Student: How does a binder cover a patch of exposed hydrophobic and aromatic side chains that has positively charged arginines along its edges? That is the problem posed by this site on a DUF4188 domain-containing protein from a Chloroflexia bacterium.

The target sequence is: MRKRTPTVQADRYRADFPEGTVVLLIGMRVNSIWRLRTWLPVFVAMPRMLRELARQPELGLLGARTEVAWRRATVIQYWESMDKLMAYSAANDREHLPAWKAYNVSAKRSGPVVGIWHEAYAVHPSTSHIVYRHMPAFGMASAVGEVPKQPVRGHREARSRGIHDVRIMPGNFSASRHHTAPE

The starting minibinder, 63 residues long, is: DELTETIMYLAKKMADKAAYQDIPDEDKAILNFMGQLEKILEAYKNGESMAPLVQETLESIAQ

In silico complex, binder last:
Amino acid sequence: MRKRTPTVQADRYRADFPEGTVVLLIGMRVNSIWRLRTWLPVFVAMPRMLRELARQPELGLLGARTEVAWRRATVIQYWESMDKLMAYSAANDREHLPAWKAYNVSAKRSGPVVGIWHEAYAVHPSTSHIVYRHMPAFGMASAVGEVPKQPVRGHREARSRGIHDVRIMPGNFSASRHHTAPE
Amino acid sequence: DELTETIMYLAKKMADKAAYQDIPDEDKAILNFMGQLEKILEAYKNGESMAPLVQETLESIAQ
């Protein structure tokens, strides 16, 4: 069993994040476990995309986490912007578009052996609530590098303090109307 | 059921490796992994123990 050393913290911490950050939930459901040759290629396409994105941070992925439960796999992804997410998903020389096309061909031939889905949300700090207690660096905080030097000690201190040590400045982000982009 | 849990556990282990590490000759590695899972499915179908095949698969992923 691996030993995990918790980060020194008062009880909990919060994280800020840049305006325009996107949370993508993307996943699959194995509807017919015996149809391995049909669903496994879909399943492995996701790690290929994640590895490509990890090698090229300029594409916009800030962090990702995979959760597998029963017949489902879901990847929680944190993106710099909707524009970068959509540009990646539409690029014919990247992993996503060919995998999506291959899935559509397979689904037509094989029926509902594997389902896929995604939901992308542009999020705003002013309408978001993020709290971690007894957690290492995790989720949005890990993705944007907003793990505080000191834990938030109390309600008054938490209100008066912003996120001080980590801010991803979006100086090279361009404004875009593509955040209403297709599903 | 035990089969679904086993297959999805192994798939997650492979996915975690693939997401965080370079896999030499990735297409071949994925085909080999598929073959390992097919052997597990066949063992289950025949009422044979999956355990030795699961162990072999885990060791292969760890390489």

Tutor: The binder lays two helices across the patch, with acidic residues in and just after the connecting loop. All the structures and binding effects here are computed rather than measured, so they may be mistaken. Each design is compared with the baseline, the best one so far.

Student: Is D22L with Y44T an upgrade on the starting design?

Tutor: No, a predicted downgrade. In the baseline, the binder's loop residue Asp22 forms a salt bridge with target Arg55, and its Tyr44, in helix 2, rests against target Trp34. The variant has no reliable pose, so its contacts are unknown. Losing either the charge or the aromatic ring could be responsible.

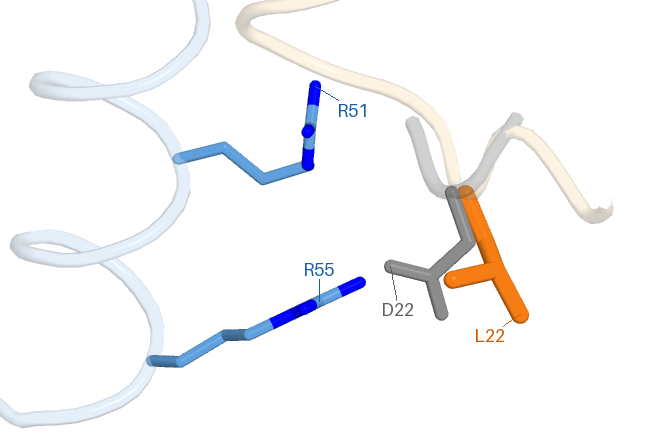
D22L is overlaid on the earlier pose near target Arg51 and Arg55, with the old side chain gray, the new one orange and target residues blue. In every panel, a dashed line is a polar contact in that particular model; a bond that most other predictions lack is treated as absent in the text.

Student: Would you tag the A11V design as better, worse or a tie?

Tutor: A predicted tie, so alanine stays. In helix 1, Ala11 touches target Phe43, and valine reaches target Trp39 as well. Binder Asp22 gains a salt bridge to target Arg51, but binder Met8 and Ala15 lose touch with target Val30 and Phe43, respectively. The gains and losses may cancel.

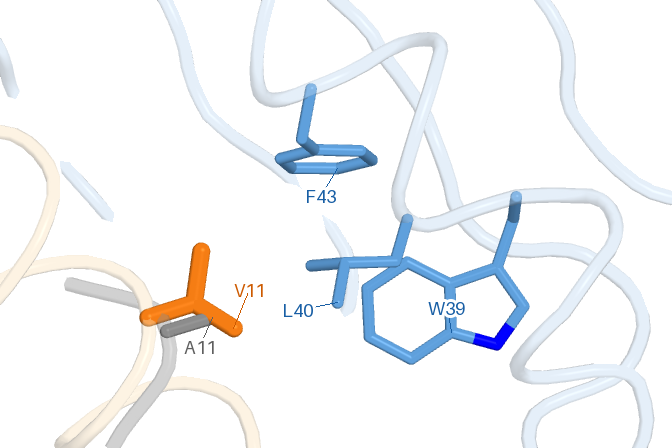
A11V is shown with target Trp39, Leu40 and Phe43.

Student: Suppose A15V and A19L were present. Would this be a poorer binder?

Tutor: No, it is predicted to be a better one, and it becomes the baseline. Both positions lie in helix 1. Val15 keeps alanine's contact with target Phe43, Leu19 keeps the one with target Leu50, and both now reach target Pro47. Binder Tyr20 also meets target Met1. Larger hydrophobic side chains probably fill space the alanines leave open, though neither edit can take the credit alone.

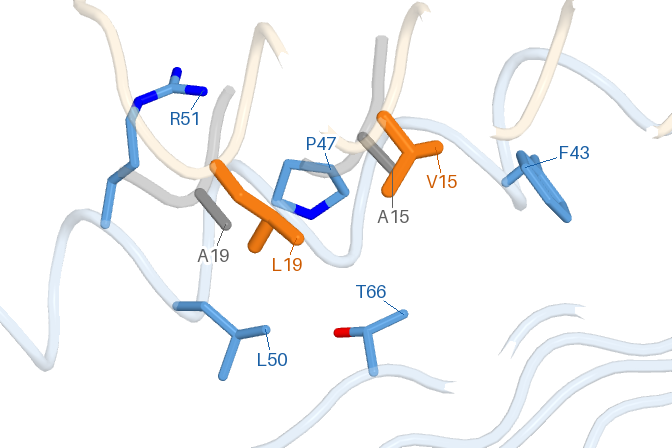
A15V and A19L are shown with target Phe43, Pro47, Leu50, Arg51 and Thr66.

Student: Does E26R help or hurt?

Tutor: It hurts badly in the prediction. Glu26, early in helix 2, forms salt bridges with target Arg48 and Arg51. With arginine there, the binder cannot be placed with confidence. The likely reason is that reversing the charge turns attraction into repulsion.

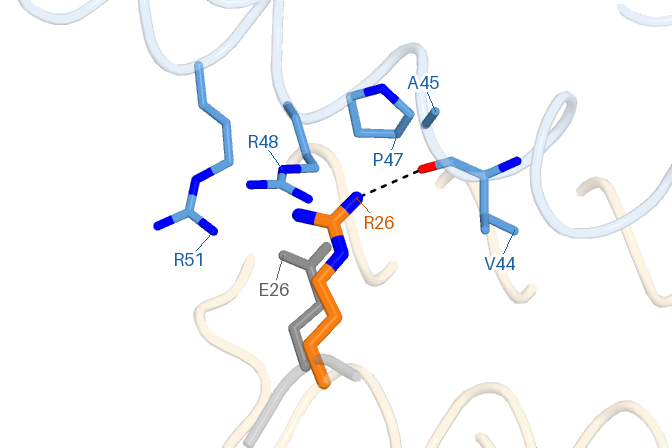
E26R is shown with target Val44, Pro47, Arg48 and Arg51.

Student: Does the A18I design bind less or more avidly than the baseline?

Tutor: More avidly, as modelled, so the edit is carried forward. Ala18 in helix 1 touches target Pro47 and makes a backbone hydrogen bond to target Arg51. Isoleucine keeps both and extends to target Val44. That extra hydrophobic contact seems to outweigh binder Leu19 slipping off Pro47.

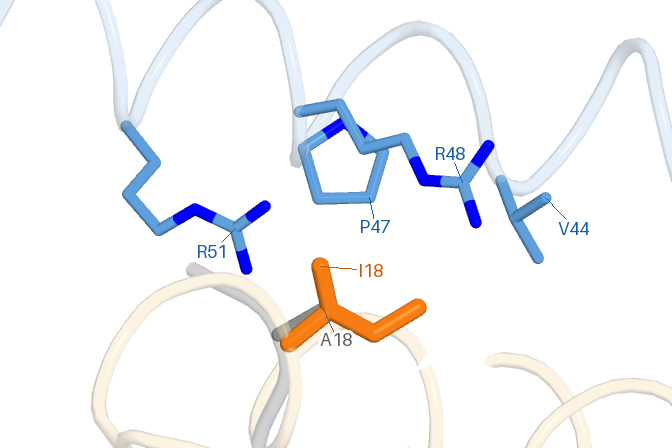
A18I is shown with target Val44, Pro47, Arg48 and Arg51.

Student: With F33L, should we expect the binder to improve?

Tutor: No, expect no meaningful change, and the baseline stands. Phenylalanine and leucine at this helix 2 position both lie against target Leu40, while binder Ile18 picks up a contact with target Arg48. The spot apparently has no special need for an aromatic ring.

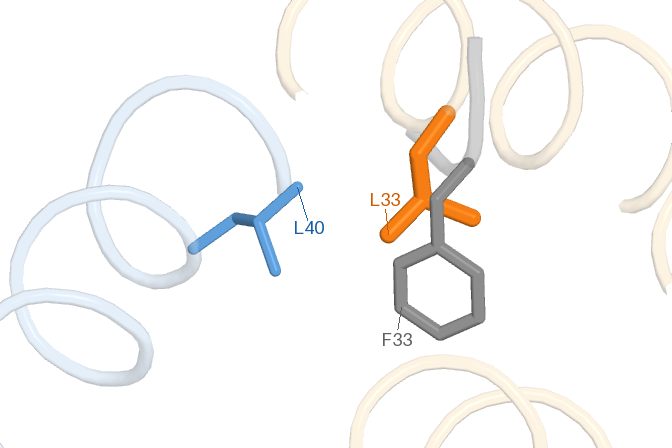
F33L is shown beside target Leu40.

Student: Is L37H with E38Y an upgrade?

Tutor: No, a large predicted downgrade. In helix 2, His37 touches target Leu36 as leucine does. Tyr38 trades glutamate's salt bridge with target Arg37 for a hydrogen bond to that residue's backbone and a contact with Leu36. Meanwhile, binder Leu41 loses Leu36. Polar histidine may be a poor partner for that hydrophobic side chain, but this design cannot separate the two edits.

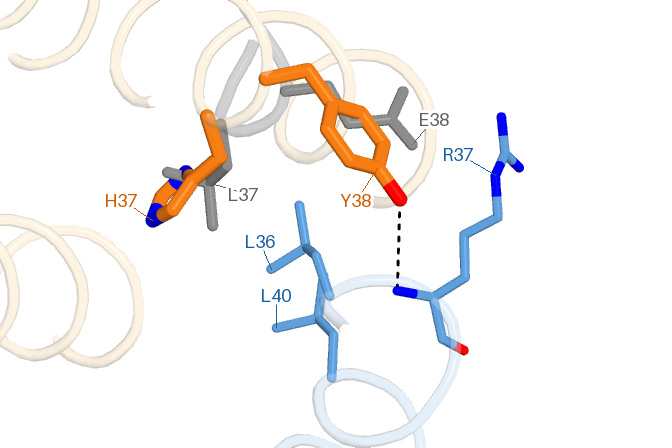
L37H and E38Y are shown with target Leu36, Arg37 and Leu40.

Student: Better, worse or a tie for P24E?

Tutor: A tie in the prediction, so proline stays. Neither residue holds a lasting contact with the target from this loop position. A hydrogen bond appears elsewhere, between binder Thr4 and target Arg71, without evident benefit.

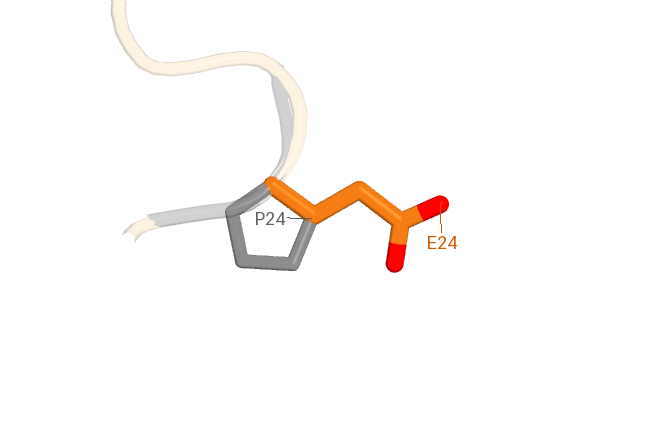
P24E is shown with the old binder overlaid on the new pose and no target residue near enough to draw.

Student: Suppose the binder carried K12N and I30K. Would it be poorer?

Tutor: Yes, it is predicted to be poorer. Lys12 in helix 1 leans on target Val68, whereas the shorter asparagine only grazes target Val68 and Phe43. In helix 2, Lys30 keeps isoleucine's contact with target Val44 but brings a positive charge near target Arg48. Thinner packing, repulsion or both could explain the decline, despite a new contact between binder Leu37 and target Leu40.

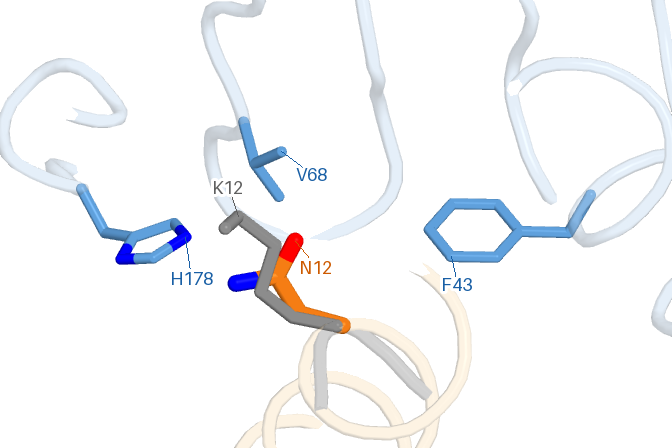
K12N is shown near target Phe43, Val68 and His178, with the old binder overlaid on the new pose.

Student: Does M34F help or hurt?

Tutor: It is predicted to hurt. Met34 in helix 2 spans target Leu36, Arg37, Leu40 and Pro41. Phenylalanine keeps the last two and adds target Val44, but leaves Leu36 and Arg37. Binder Phe33 loses Leu40, although binder Leu37 gains it and binder Leu19 regains target Pro47. A flexible methionine probably follows this surface better than a rigid ring.

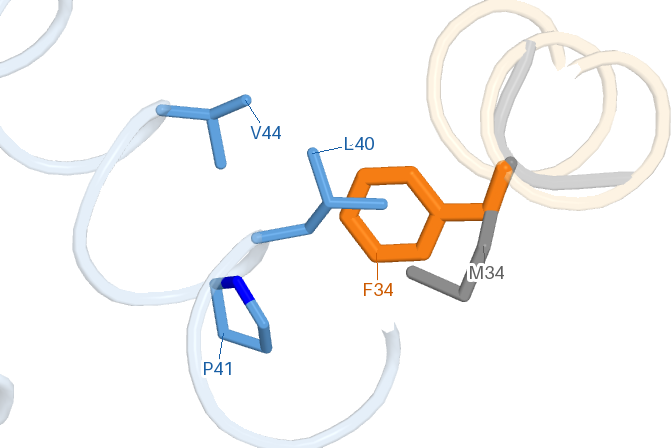
M34F is shown near target Leu40, Pro41 and Val44, with the old binder overlaid on the new pose.

Student: Would the K45Q design bind less or more avidly?

Tutor: About equally avidly, by prediction, so the edit is not kept. Lysine and glutamine both lie against target Trp34 from helix 2, and binder Ile18 adds a contact with target Arg48. The positive charge seems unimportant for covering that ring.

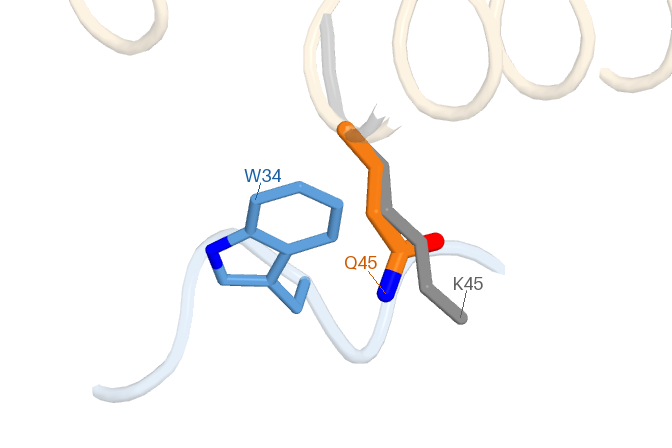
K45Q is shown beside target Trp34, with the old binder overlaid on the new pose.

Student: Should we expect an improvement from E38R?

Tutor: No, expect little change, and glutamate stays. The salt bridge from Glu38 to target Arg37 gives way to neighboring positive charges, and binder Met34 loses target Pro41. These contacts don't explain the tie. It does hint that losing this bridge is not the main trouble in the design with L37H and E38Y.

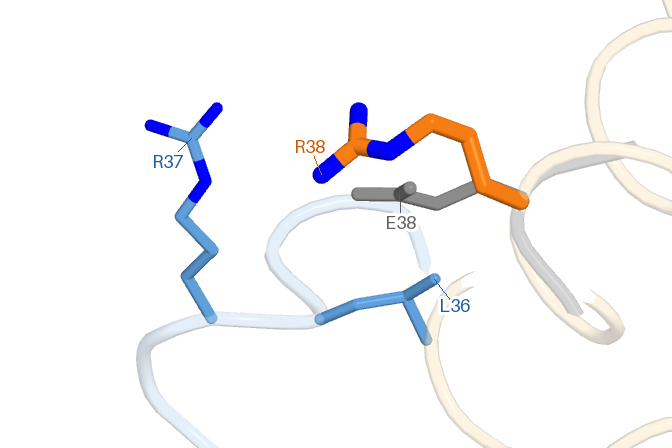
E38R is shown with target Leu36 and Arg37.

Student: Is V15Y an upgrade?

Tutor: Yes, a predicted upgrade, and the new baseline. Val15 touches target Phe43 and Pro47. Tyrosine keeps those, reaches target Met46 and Thr66, and forms a hydrogen bond with Thr66, although binder Met8 loses Phe43. Tyrosine plausibly suits this spot because its ring covers hydrophobic surface while its hydroxyl can meet a polar partner.

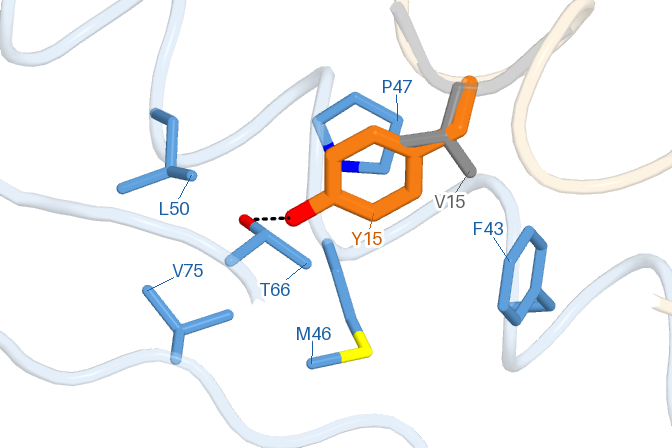
V15Y is shown with target Phe43, Met46, Pro47, Leu50, Thr66 and Val75.

Student: Suppose M8W and L19V were present. Would binding be poorer?

Tutor: Yes, far poorer in the prediction. Met8 in helix 1 nestles among target Val30, Trp39, Val68 and Arg71. Tryptophan loses Trp39 and adds target Phe43 and Arg72. Val19 touches target Pro47 in place of leucine's partners, Leu50 and Arg51. Binder Ala11 also loses Trp39, and binder Met34 loses target Leu36. The bulky ring may disturb the fit, or valine may be too short, and both could contribute.

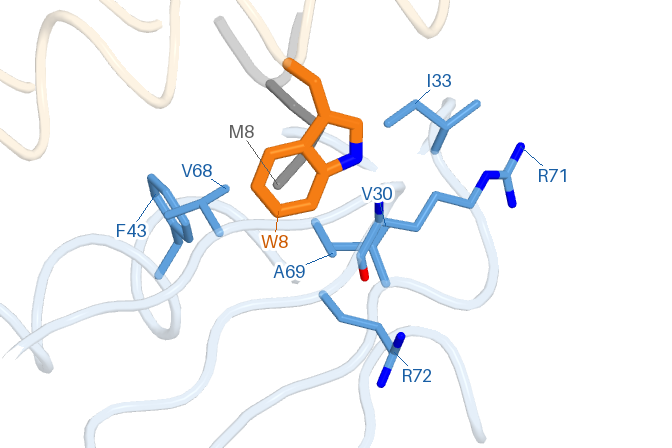
M8W is shown with target Val30, Phe43, Val68, Arg71 and Arg72.

Student: Does L37Y with L41R help or hurt?

Tutor: It is predicted to hurt a great deal. Both helix 2 leucines touch target Leu36, and Leu41 also meets target Trp34. Tyr37 keeps Leu36 and forms hydrogen bonds to the backbone of target Ile33 and Trp34, while Arg41 keeps only Trp34. Binder Ile7 and Met8 lose target Ile33 and Val30, respectively, though binder Leu19 regains target Pro47. Whichever edit matters more, the new hydrogen bonds apparently cannot make up for disrupted hydrophobic packing.

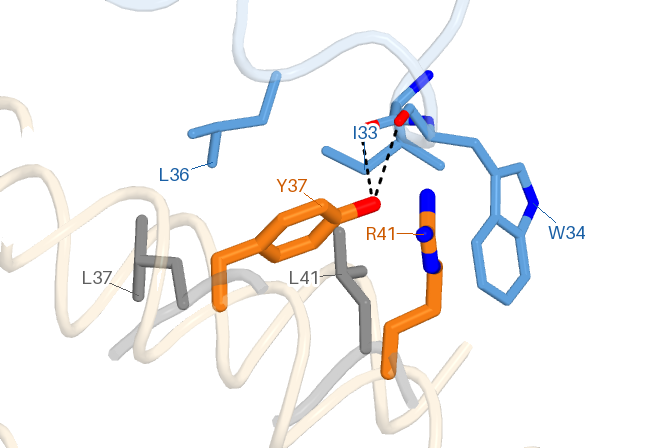
L37Y and L41R are shown with target Ile33, Trp34 and Leu36.

Student: Does the I18W design bind less or more avidly than the baseline?

Tutor: Less avidly, as modelled. Tryptophan keeps isoleucine's contacts with target Val44 and Pro47 and the backbone hydrogen bond to target Arg51, but finds no new partner. Binder Leu19 shifts from Arg51 to Pro47, and binder Ala11 and Met34 lose target Trp39 and Pro41, respectively. Since isoleucine also beats alanine, a medium size seems to fit best.

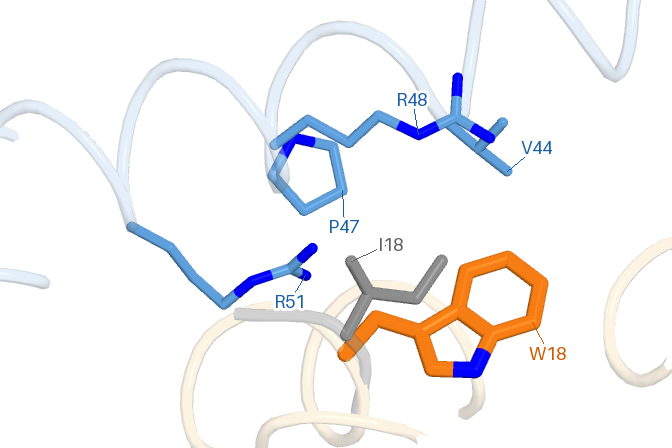
I18W is shown with target Val44, Pro47, Arg48 and Arg51.

Student: If we introduced L31E, should we expect the binder to improve?

Tutor: No, expect much the same, so leucine stays. Leu31 in helix 2 has no consistent contact with the target, while glutamate forms a salt bridge with target Arg37. As with E38R, charge pairing with that arginine seems to count for little, perhaps because water competes for it.

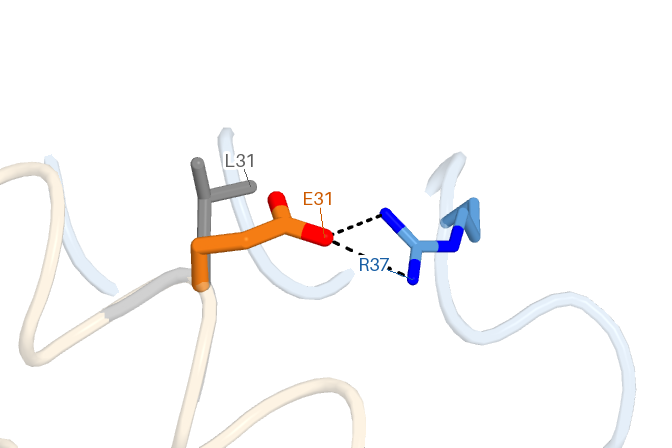
L31E is shown beside target Arg37, with the old binder overlaid on the new pose.

Student: Which design is best overall?

Tutor: The one carrying A15Y, A18I and A19L relative to the start. It is predicted to bind far better than the starting design, and its interface is modelled with confidence.

Its sequence is: DELTETIMYLAKKMYDKILYQDIPDEDKAILNFMGQLEKILEAYKNGESMAPLVQETLESIAQ

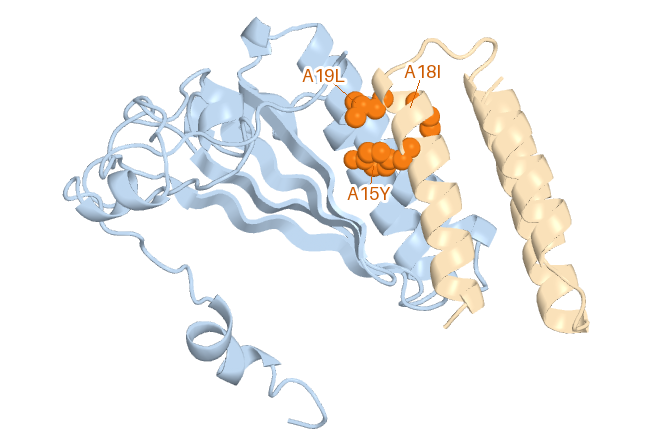
The whole final complex is shown with the target pale blue, the binder pale orange and the side chains that differ from the start as orange spheres.

Student: So what does this target want from a binder?

Tutor: The predictions favor a well-filled hydrophobic face on helix 1, against the target stretch from Phe43 to Leu50. That means tyrosine at binder position 15, where it also reaches target Thr66, a medium-sized isoleucine at 18, and leucine at 19, though that position only changes in paired edits. On helix 2 they favor flexible methionine at 34 and an acid at 26, facing target Arg48 and Arg51. Paired edits also suggest, less firmly, keeping binder Met8, Lys12, Asp22, Ile30, Leu37, Leu41 and Tyr44.

Binder positions 11, 24, 31, 33, 38 and 45 each tolerate the single edit seen there. The predictions argue against a positive charge near target Arg48 and Arg51, tryptophan at binder position 18 and phenylalanine at 34. They probably also disfavor polar replacements for the leucines that cover target Trp34 and Leu36, even when those replacements add hydrogen bonds.